Fitting a nanobody to a surface of mixed chemistry

How does a binder cover greasy side chains when charged ones lie right beside them? Burying a leucine is usually favourable, but burying a charge costs hydration that a partner must repay. Our target, a plasmid stabilization protein from Opitutae, poses this problem across helices and a nearby strand. All structures and binding outcomes here are computed, and none has been measured.

Target: MPVELRLSKRFLKSLQKLSDEEHARVEDALIRLQKIWGAPHQHTGLSIRRLHSGYFECRAGLDLRIVYRISLDGLEIVLAGNHDDVRRLLRNE

Starting nanobody: QVQLVESGGGLVQAGGSLRLSCAASGSISSASRAGWYRQAPGKQRELVAAISIVGRIKYADSVKGRFTLSRDNAKNTVYLQMNSLKPEDTAVYYCNVLGAYDYWGQGTQVTVSS

Predicted structure:
């Protein structure tokens, strides 16, 4: 079954400061994240890691990351940003 | 399995308008890229217009200002309003939805006579 991908308001706001190229990289990573959910042995290129407070992170580029949470039926996408943006998110949680 | 069904193509005179619709036969995540591509005989398939996962719309330079893409997620339908049509817009138009899976329609012919 295909994974549900929910885009939070915080995530949508975080996209506003990204360039067109960065936006495209985030979209490609989200498409790839959806595809590998049903095939977990295919994690190549996303560099998924667990963060504290129940968050996960995957890479969308050298300095660009996507933070998400896993739910029963899918993923909630919380933020797209750099190291500092992720650190700020985790500090407030 | 989801199928995409295009409609709204046909023969139209230059300067005329057509509205293409692409309806999905099943449930598709709203977090998917959707749009239209076209292919004229002897040419490679090219992007016409696409709406990103987050709602940003990109148009080919050749159609900007004339074509308008919209998406109704509640109806699982993508629309392409084509105004001020030119003979060079003649092509088979394909709907595409990309997310967990890559879906393509069978195509609808648009023919613009001079």
């Amino acid at each position: 079954m295909p994974v549900e991908l929910r885009l939070s308001k915080r995530f949508l706001k975080s996209l506003q400061k990204l360039s067109d190229e960065e936006h495209a990289r985030v979209e490609d990573a989200l498409i790839r994240l959806q595809k590998i959910w049903g095939a977990p042995h295919q994690h190549t290129g996303l560099s998924i890691r667990r963060l504290h407070s129940g968050y996960f992170e995957c890479r969308a580029g050298l300095d660009l990351r996507i933070v998400y949470r896993i739910s029963l039926d899918g993923l909630e996408i919380v933020l797209a940003g750099n190291h500092d943006d992720v650190r700020r998110l985790l500090r407030n949680e | 399995q989801v199928q995409l069904v295009e409609s709204g193509g046909g023969l139209v005179q230059a300067g005329g308008s057509l509205r293409l619709s692409c309806a999905a036969s099943g449930s598709i995540s709203s977090a998917s890229r959707a749009g239209w591509y076209r292919q004229a005989p002897g040419k490679q398939r090219e992007l016409v217009a696409a709406i990103s996962i987050v709602g940003r719309i990109k148009y080919a330079d050749s159609v900007k200002g004339r074509f308008t893409l919209s998406r109704d997620n509640a109806k699982n339908t993508v629309y392409l309003q084509m105004n001020s049509l030119k003979p060079e817009d003649t092509a088979v138009y394909y709907c595409n939805v990309l997310g967990a899976y890559d879906y393509w329609g069978q195509g609808t012919q648009v023919t613009v006579s001079s």

Numbering runs sequentially along each chain, without an antibody scheme. Mutations are always in the binder, and each trial is compared with the incumbent, the best design so far.

Trial 1. Q: In CDR1, A31 packs against target L5 and makes a backbone hydrogen bond to Q34. What does A31S do to predicted affinity? A: It raises it, and the variant becomes the incumbent. S31 keeps both contacts and adds a hydrogen bond to the L5 backbone, while binder S29 gains one to target E4. The hydroxyl probably helps secure the loop against the strand.

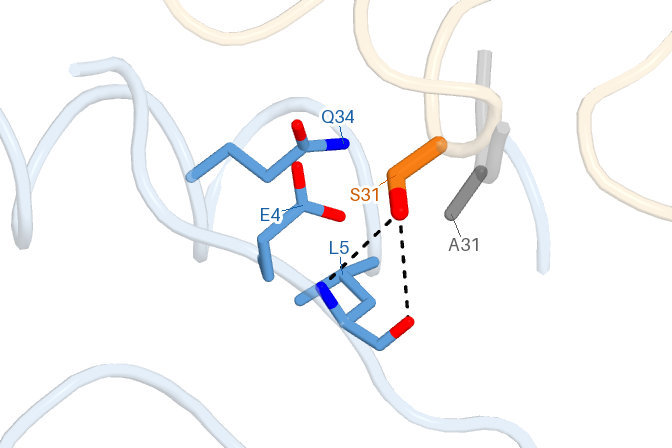
A31S beside target E4, L5 and Q34, with the old side chain gray, the new one orange and target residues blue. These views use one predicted model apiece and draw its polar contacts as dashes; the text follows the consensus of the predictions, so the two can differ.

Trial 2. Q: S52 in CDR2 hydrogen-bonds to target E27, and L98 in CDR3 packs on target I31. Is S52T with L98D an upgrade? A: Yes, a predicted upgrade, and both carry forward. T52 packs on E27, and D98 forms a salt bridge with target K35. Binder S31 gains a hydrogen bond to E4, and A100 a backbone one to Q34. The charge pair plausibly helps, though neither mutation is tested alone.

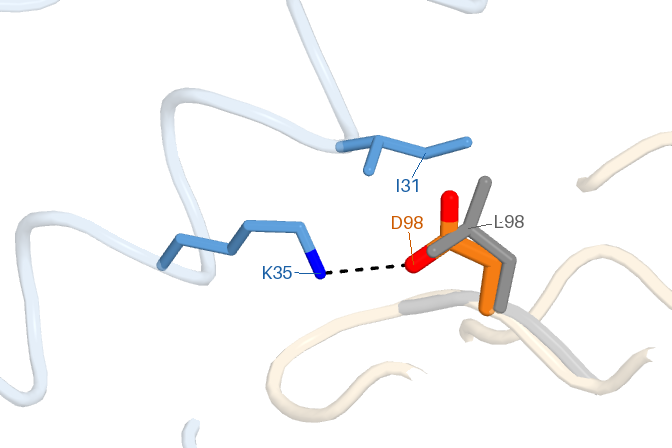
L98D with target I31 and K35.

Trial 3. Q: G99 in CDR3 hydrogen-bonds through its backbone to target K35. Would you expect G99E to help engagement? A: No, it should hinder it severely. No reliable pose emerges. Despite the nearby lysine, this position may lack room for glutamate or need glycine's backbone freedom.

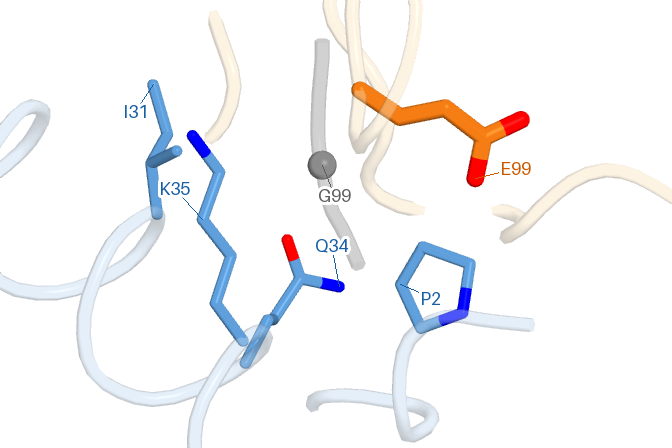
G99E with target P2, I31, Q34 and K35.

Trial 4. Q: S31 bonds to target E4, L5 and Q34, and G99 to K35. Is predicted binding lower or higher after S31A with G99S? A: Much lower. A31 keeps the L5 packing and Q34 bond but loses the hydrogen bonds to E4 and L5, while S99 still bonds to K35. The missing hydroxyl and the added bulk could both contribute.

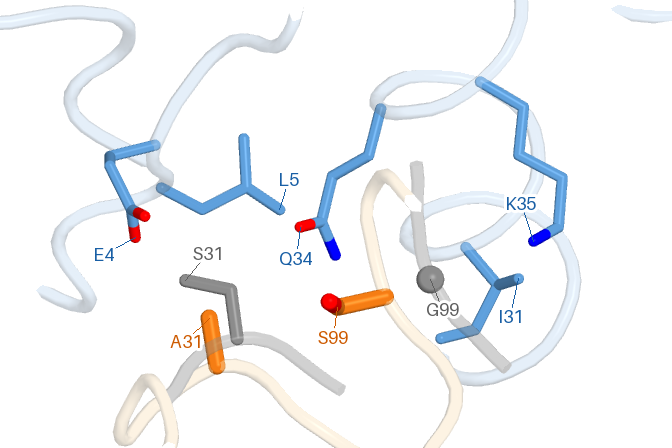
S31A and G99S with target E4, L5, I31, Q34 and K35.

Trial 5. Q: In CDR2, I53 packs on target E27 and I31 and has a backbone bond to E27, while V54 packs on L7, F11 and L15. Assume I53H and V54S are introduced. Is binding predicted to drop? A: Yes, steeply, and the complex cannot be placed with confidence. Polar replacements probably cover this greasy patch poorly, though we cannot divide the blame.

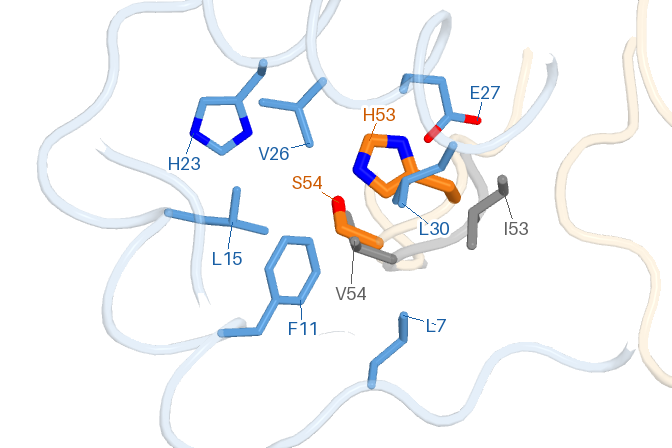
I53H and V54S laid onto the earlier pose, near target L7, F11, L15, E27 and L30.

Trial 6. Q: R33 in CDR1 packs on target E27 and I31 and forms a salt bridge with D28. What does R33E do to predicted affinity? A: It lowers it sharply, leaving no dependable pose. Reversing the charge presumably turns attraction into repulsion from both acids.

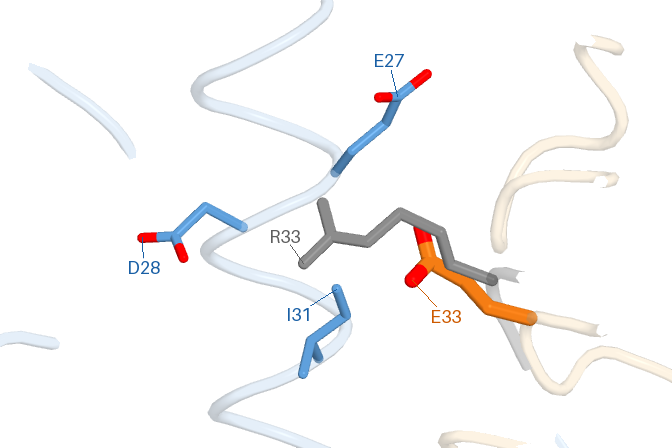
R33E with target E27, D28 and I31.

Trial 7. Q: Return to G99 and its backbone bond to target K35. Is G99T an upgrade? A: No, a large predicted downgrade, with no trustworthy pose. Threonine is neutral, so glutamate's charge is unlikely to be the whole problem here.

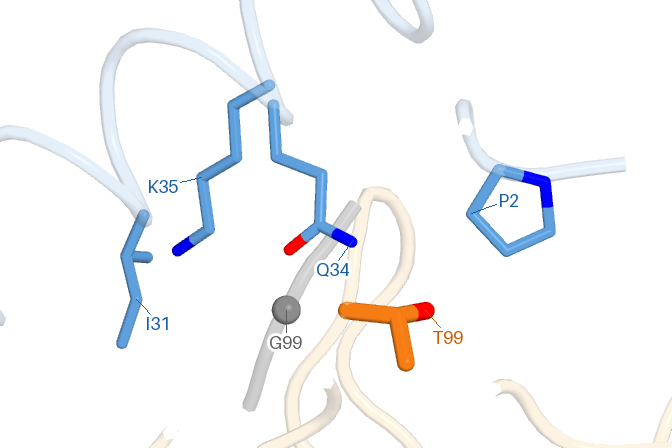
G99T with target P2, I31, Q34 and K35.

Trial 8. Q: Would you expect G99S alone, at that same contact with K35, to help engagement? A: No, it should hinder it. The K35 bond survives and binder S30 gains a hydrogen bond to target E4, but A100 loses its bond to Q34. Even a small side chain seems to disturb the loop. The drop is milder than in trial 4, suggesting that S31A adds a cost there.

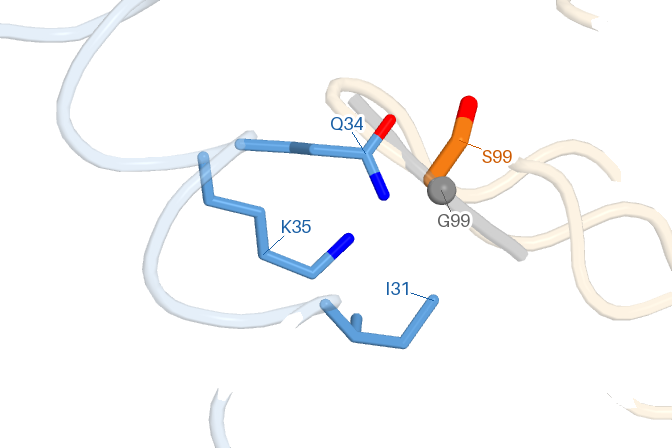
G99S with target I31, Q34 and K35.

Trial 9. Q: R56 in CDR2 packs on target H23 and hydrogen-bonds to it. Is predicted binding lower or higher after R56K? A: Neither; it is essentially the same, and the incumbent stays. K56 exchanges the H23 contacts for a salt bridge with target D20, apparently an even trade.

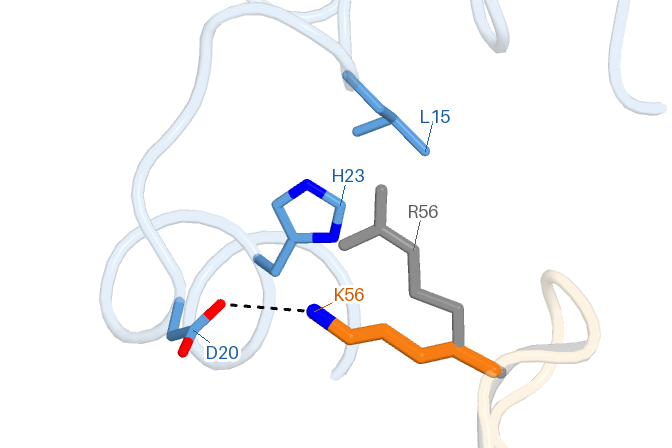
R56K with target L15, D20 and H23.

Trial 10. Q: I53 lies against target E27 and I31, and R56 against H23. Assume I53R and R56L are introduced. Is binding predicted to drop? A: Yes, heavily, and no convincing pose remains. Arginine may fit badly where isoleucine packs, but the loss of R56's hydrogen bond confounds that reading.

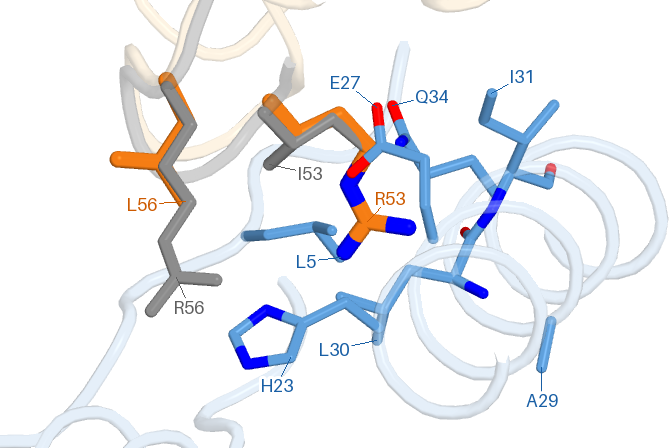
I53R and R56L laid onto the earlier pose, near target H23, E27, L30 and I31.

Trial 11. Q: S31 packs on target L5 and bonds to E4, L5 and Q34. What does S31R do to predicted affinity? A: It leaves it about unchanged, so serine stays. R31 keeps the L5 packing and Q34 bond and reaches target L7. That extra packing may offset the lost hydrogen bonds, including the one from binder S29 to E4.

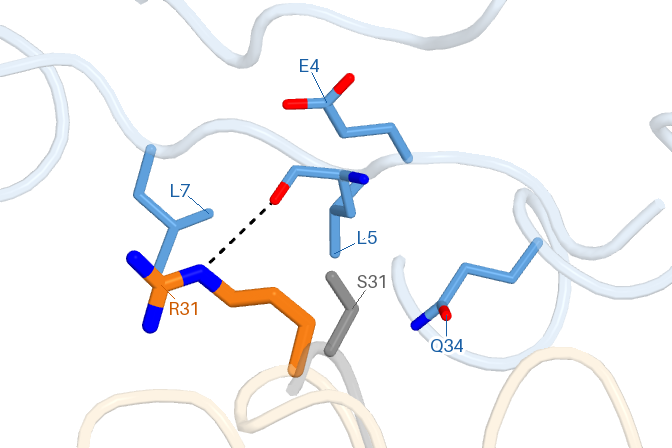
S31R with target E4, L5, L7 and Q34.

Trial 12. Q: With S31 against target E4, L5 and Q34, and G99 bonded to K35, is S31M plus G99K an upgrade? A: No, a large predicted downgrade, without a credible pose. The other glycine replacements make K99 the likelier culprit, especially beside another lysine, but M31 is not tested separately.

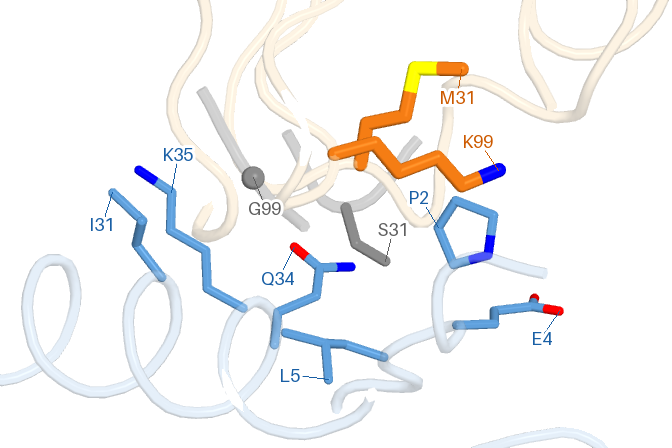
S31M and G99K with target P2, E4, L5, Q34 and K35.

Trial 13. Q: In CDR1, S29 and S31 both hydrogen-bond to target E4, and S31 also holds L5 and Q34. Would you expect S29D with S31Y to help engagement? A: No, it should hinder it greatly. D29 only grazes target P2 and V3, while Y31 packs on L5 and L7 and keeps the Q34 bond. Binder V54 loses F11, and A100 its bond to Q34. An acid near E4, a bulky ring, or both may shift the fit.

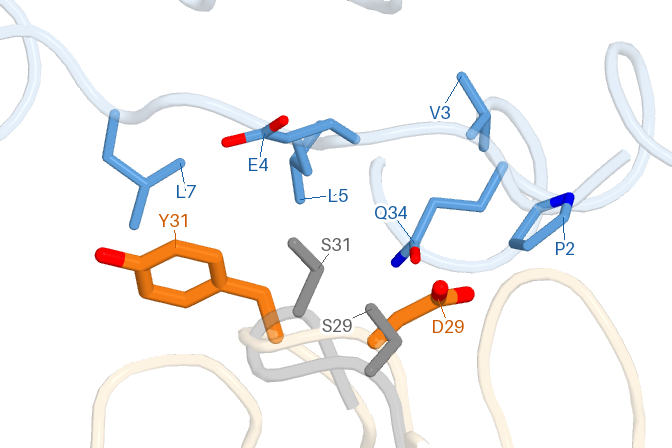
S29D and S31Y with target P2, V3, E4, L5, L7 and Q34.

Trial 14. Q: S31 bonds to target E4, L5 and Q34, and Y101 in CDR3 packs on P2. Is predicted binding lower or higher after S31A with Y101F? A: Lower. A31 again lacks the hydrogen bonds to E4 and L5, and F101 leaves P2, merely brushing K35. Trials 1 and 4 suggest that losing serine explains at least part of this.

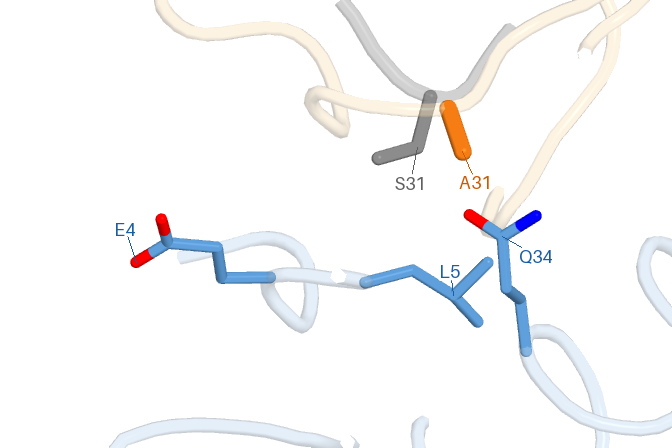
S31A with target E4, L5 and Q34.

Trial 15. Q: R33 pairs with target D28 and packs on E27 and I31. Assume R33L is introduced. Is binding predicted to drop? A: Yes, drastically, with no pose we can trust. Leucine brings no repelling charge, so arginine's positive charge or long reach appears to matter in itself.

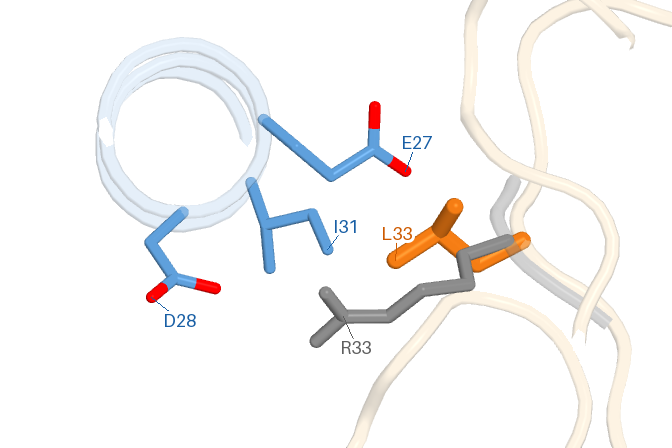
R33L laid onto the earlier pose, near target E27, D28 and I31.

Trial 16. Q: In CDR3, Y101 packs on target P2, and D102 hardly touches K35. What does Y101R with D102N do to predicted affinity? A: It leaves it roughly unchanged, and neither is kept. Both new residues only skim K35, suggesting that this end of the loop contributes little.

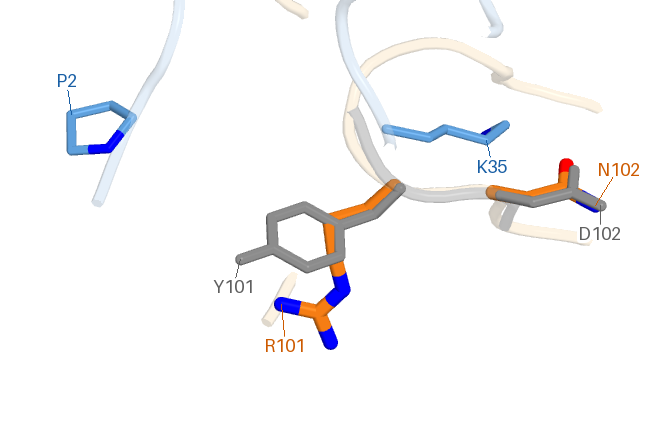
Y101R and D102N with target P2 and K35.

Trial 17. Q: T52 packs on target E27, and R56 packs on and bonds to H23. Is T52E with R56T an upgrade? A: Yes, a predicted upgrade, giving a new incumbent. E52 packs on E27, bringing like charges close, and T56 scarcely reaches H23. These contacts do not explain the gain, and neither mutation can take sole credit.

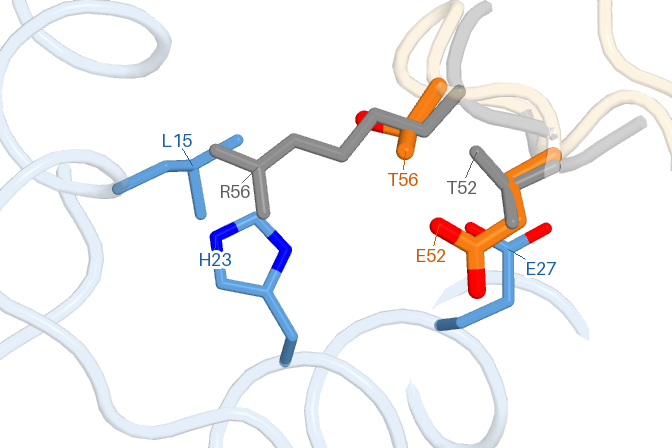
T52E and R56T with target L15, H23 and E27.

Trial 18. Q: In this incumbent, Y101 only brushes target K35. Would you expect Y101I to help engagement? A: No, predicted engagement seems unaffected, so tyrosine stays. I101 makes the same glancing contact, as we might expect at the rim of an interface.

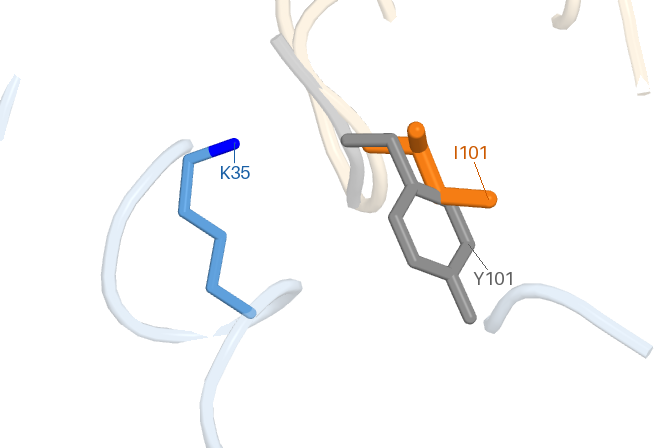
Y101I with target K35.

The best design overall comes from trial 17 and differs from the start by A31S, S52E, R56T and L98D. It is predicted to bind far better than the starting nanobody, with moderate confidence in the modelled interface.

Final design: QVQLVESGGGLVQAGGSLRLSCAASGSISSSSRAGWYRQAPGKQRELVAAIEIVGTIKYADSVKGRFTLSRDNAKNTVYLQMNSLKPEDTAVYYCNVDGAYDYWGQGTQVTVSS

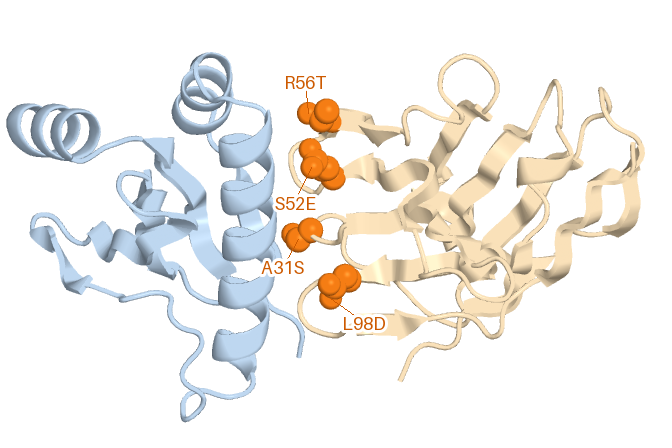
The final complex, with the target pale blue, the binder pale orange and side chains that differ from the start as orange spheres.

So what does this target want? The predictions favor arginine at binder position 33, paired with target D28, and glycine at 99, whose backbone meets K35. They favor hydrophobic side chains at 53 and 54, covering target L30, F11 and L15, although these are changed only in combination. Serines at 29 and 31 supply hydrogen bonds to the E4 and L5 strand, and arginine is also tolerated at 31. Aspartate at 98 complements K35, though its benefit is seen only alongside S52T. Likewise, E52 and T56 are supported only as a pair. Position 101 appears permissive.

The predictions argue against adding a side chain at 99, putting an acid or leucine at 33, returning to alanine at 31, combining D29 with Y31, or making 53 and 54 polar together.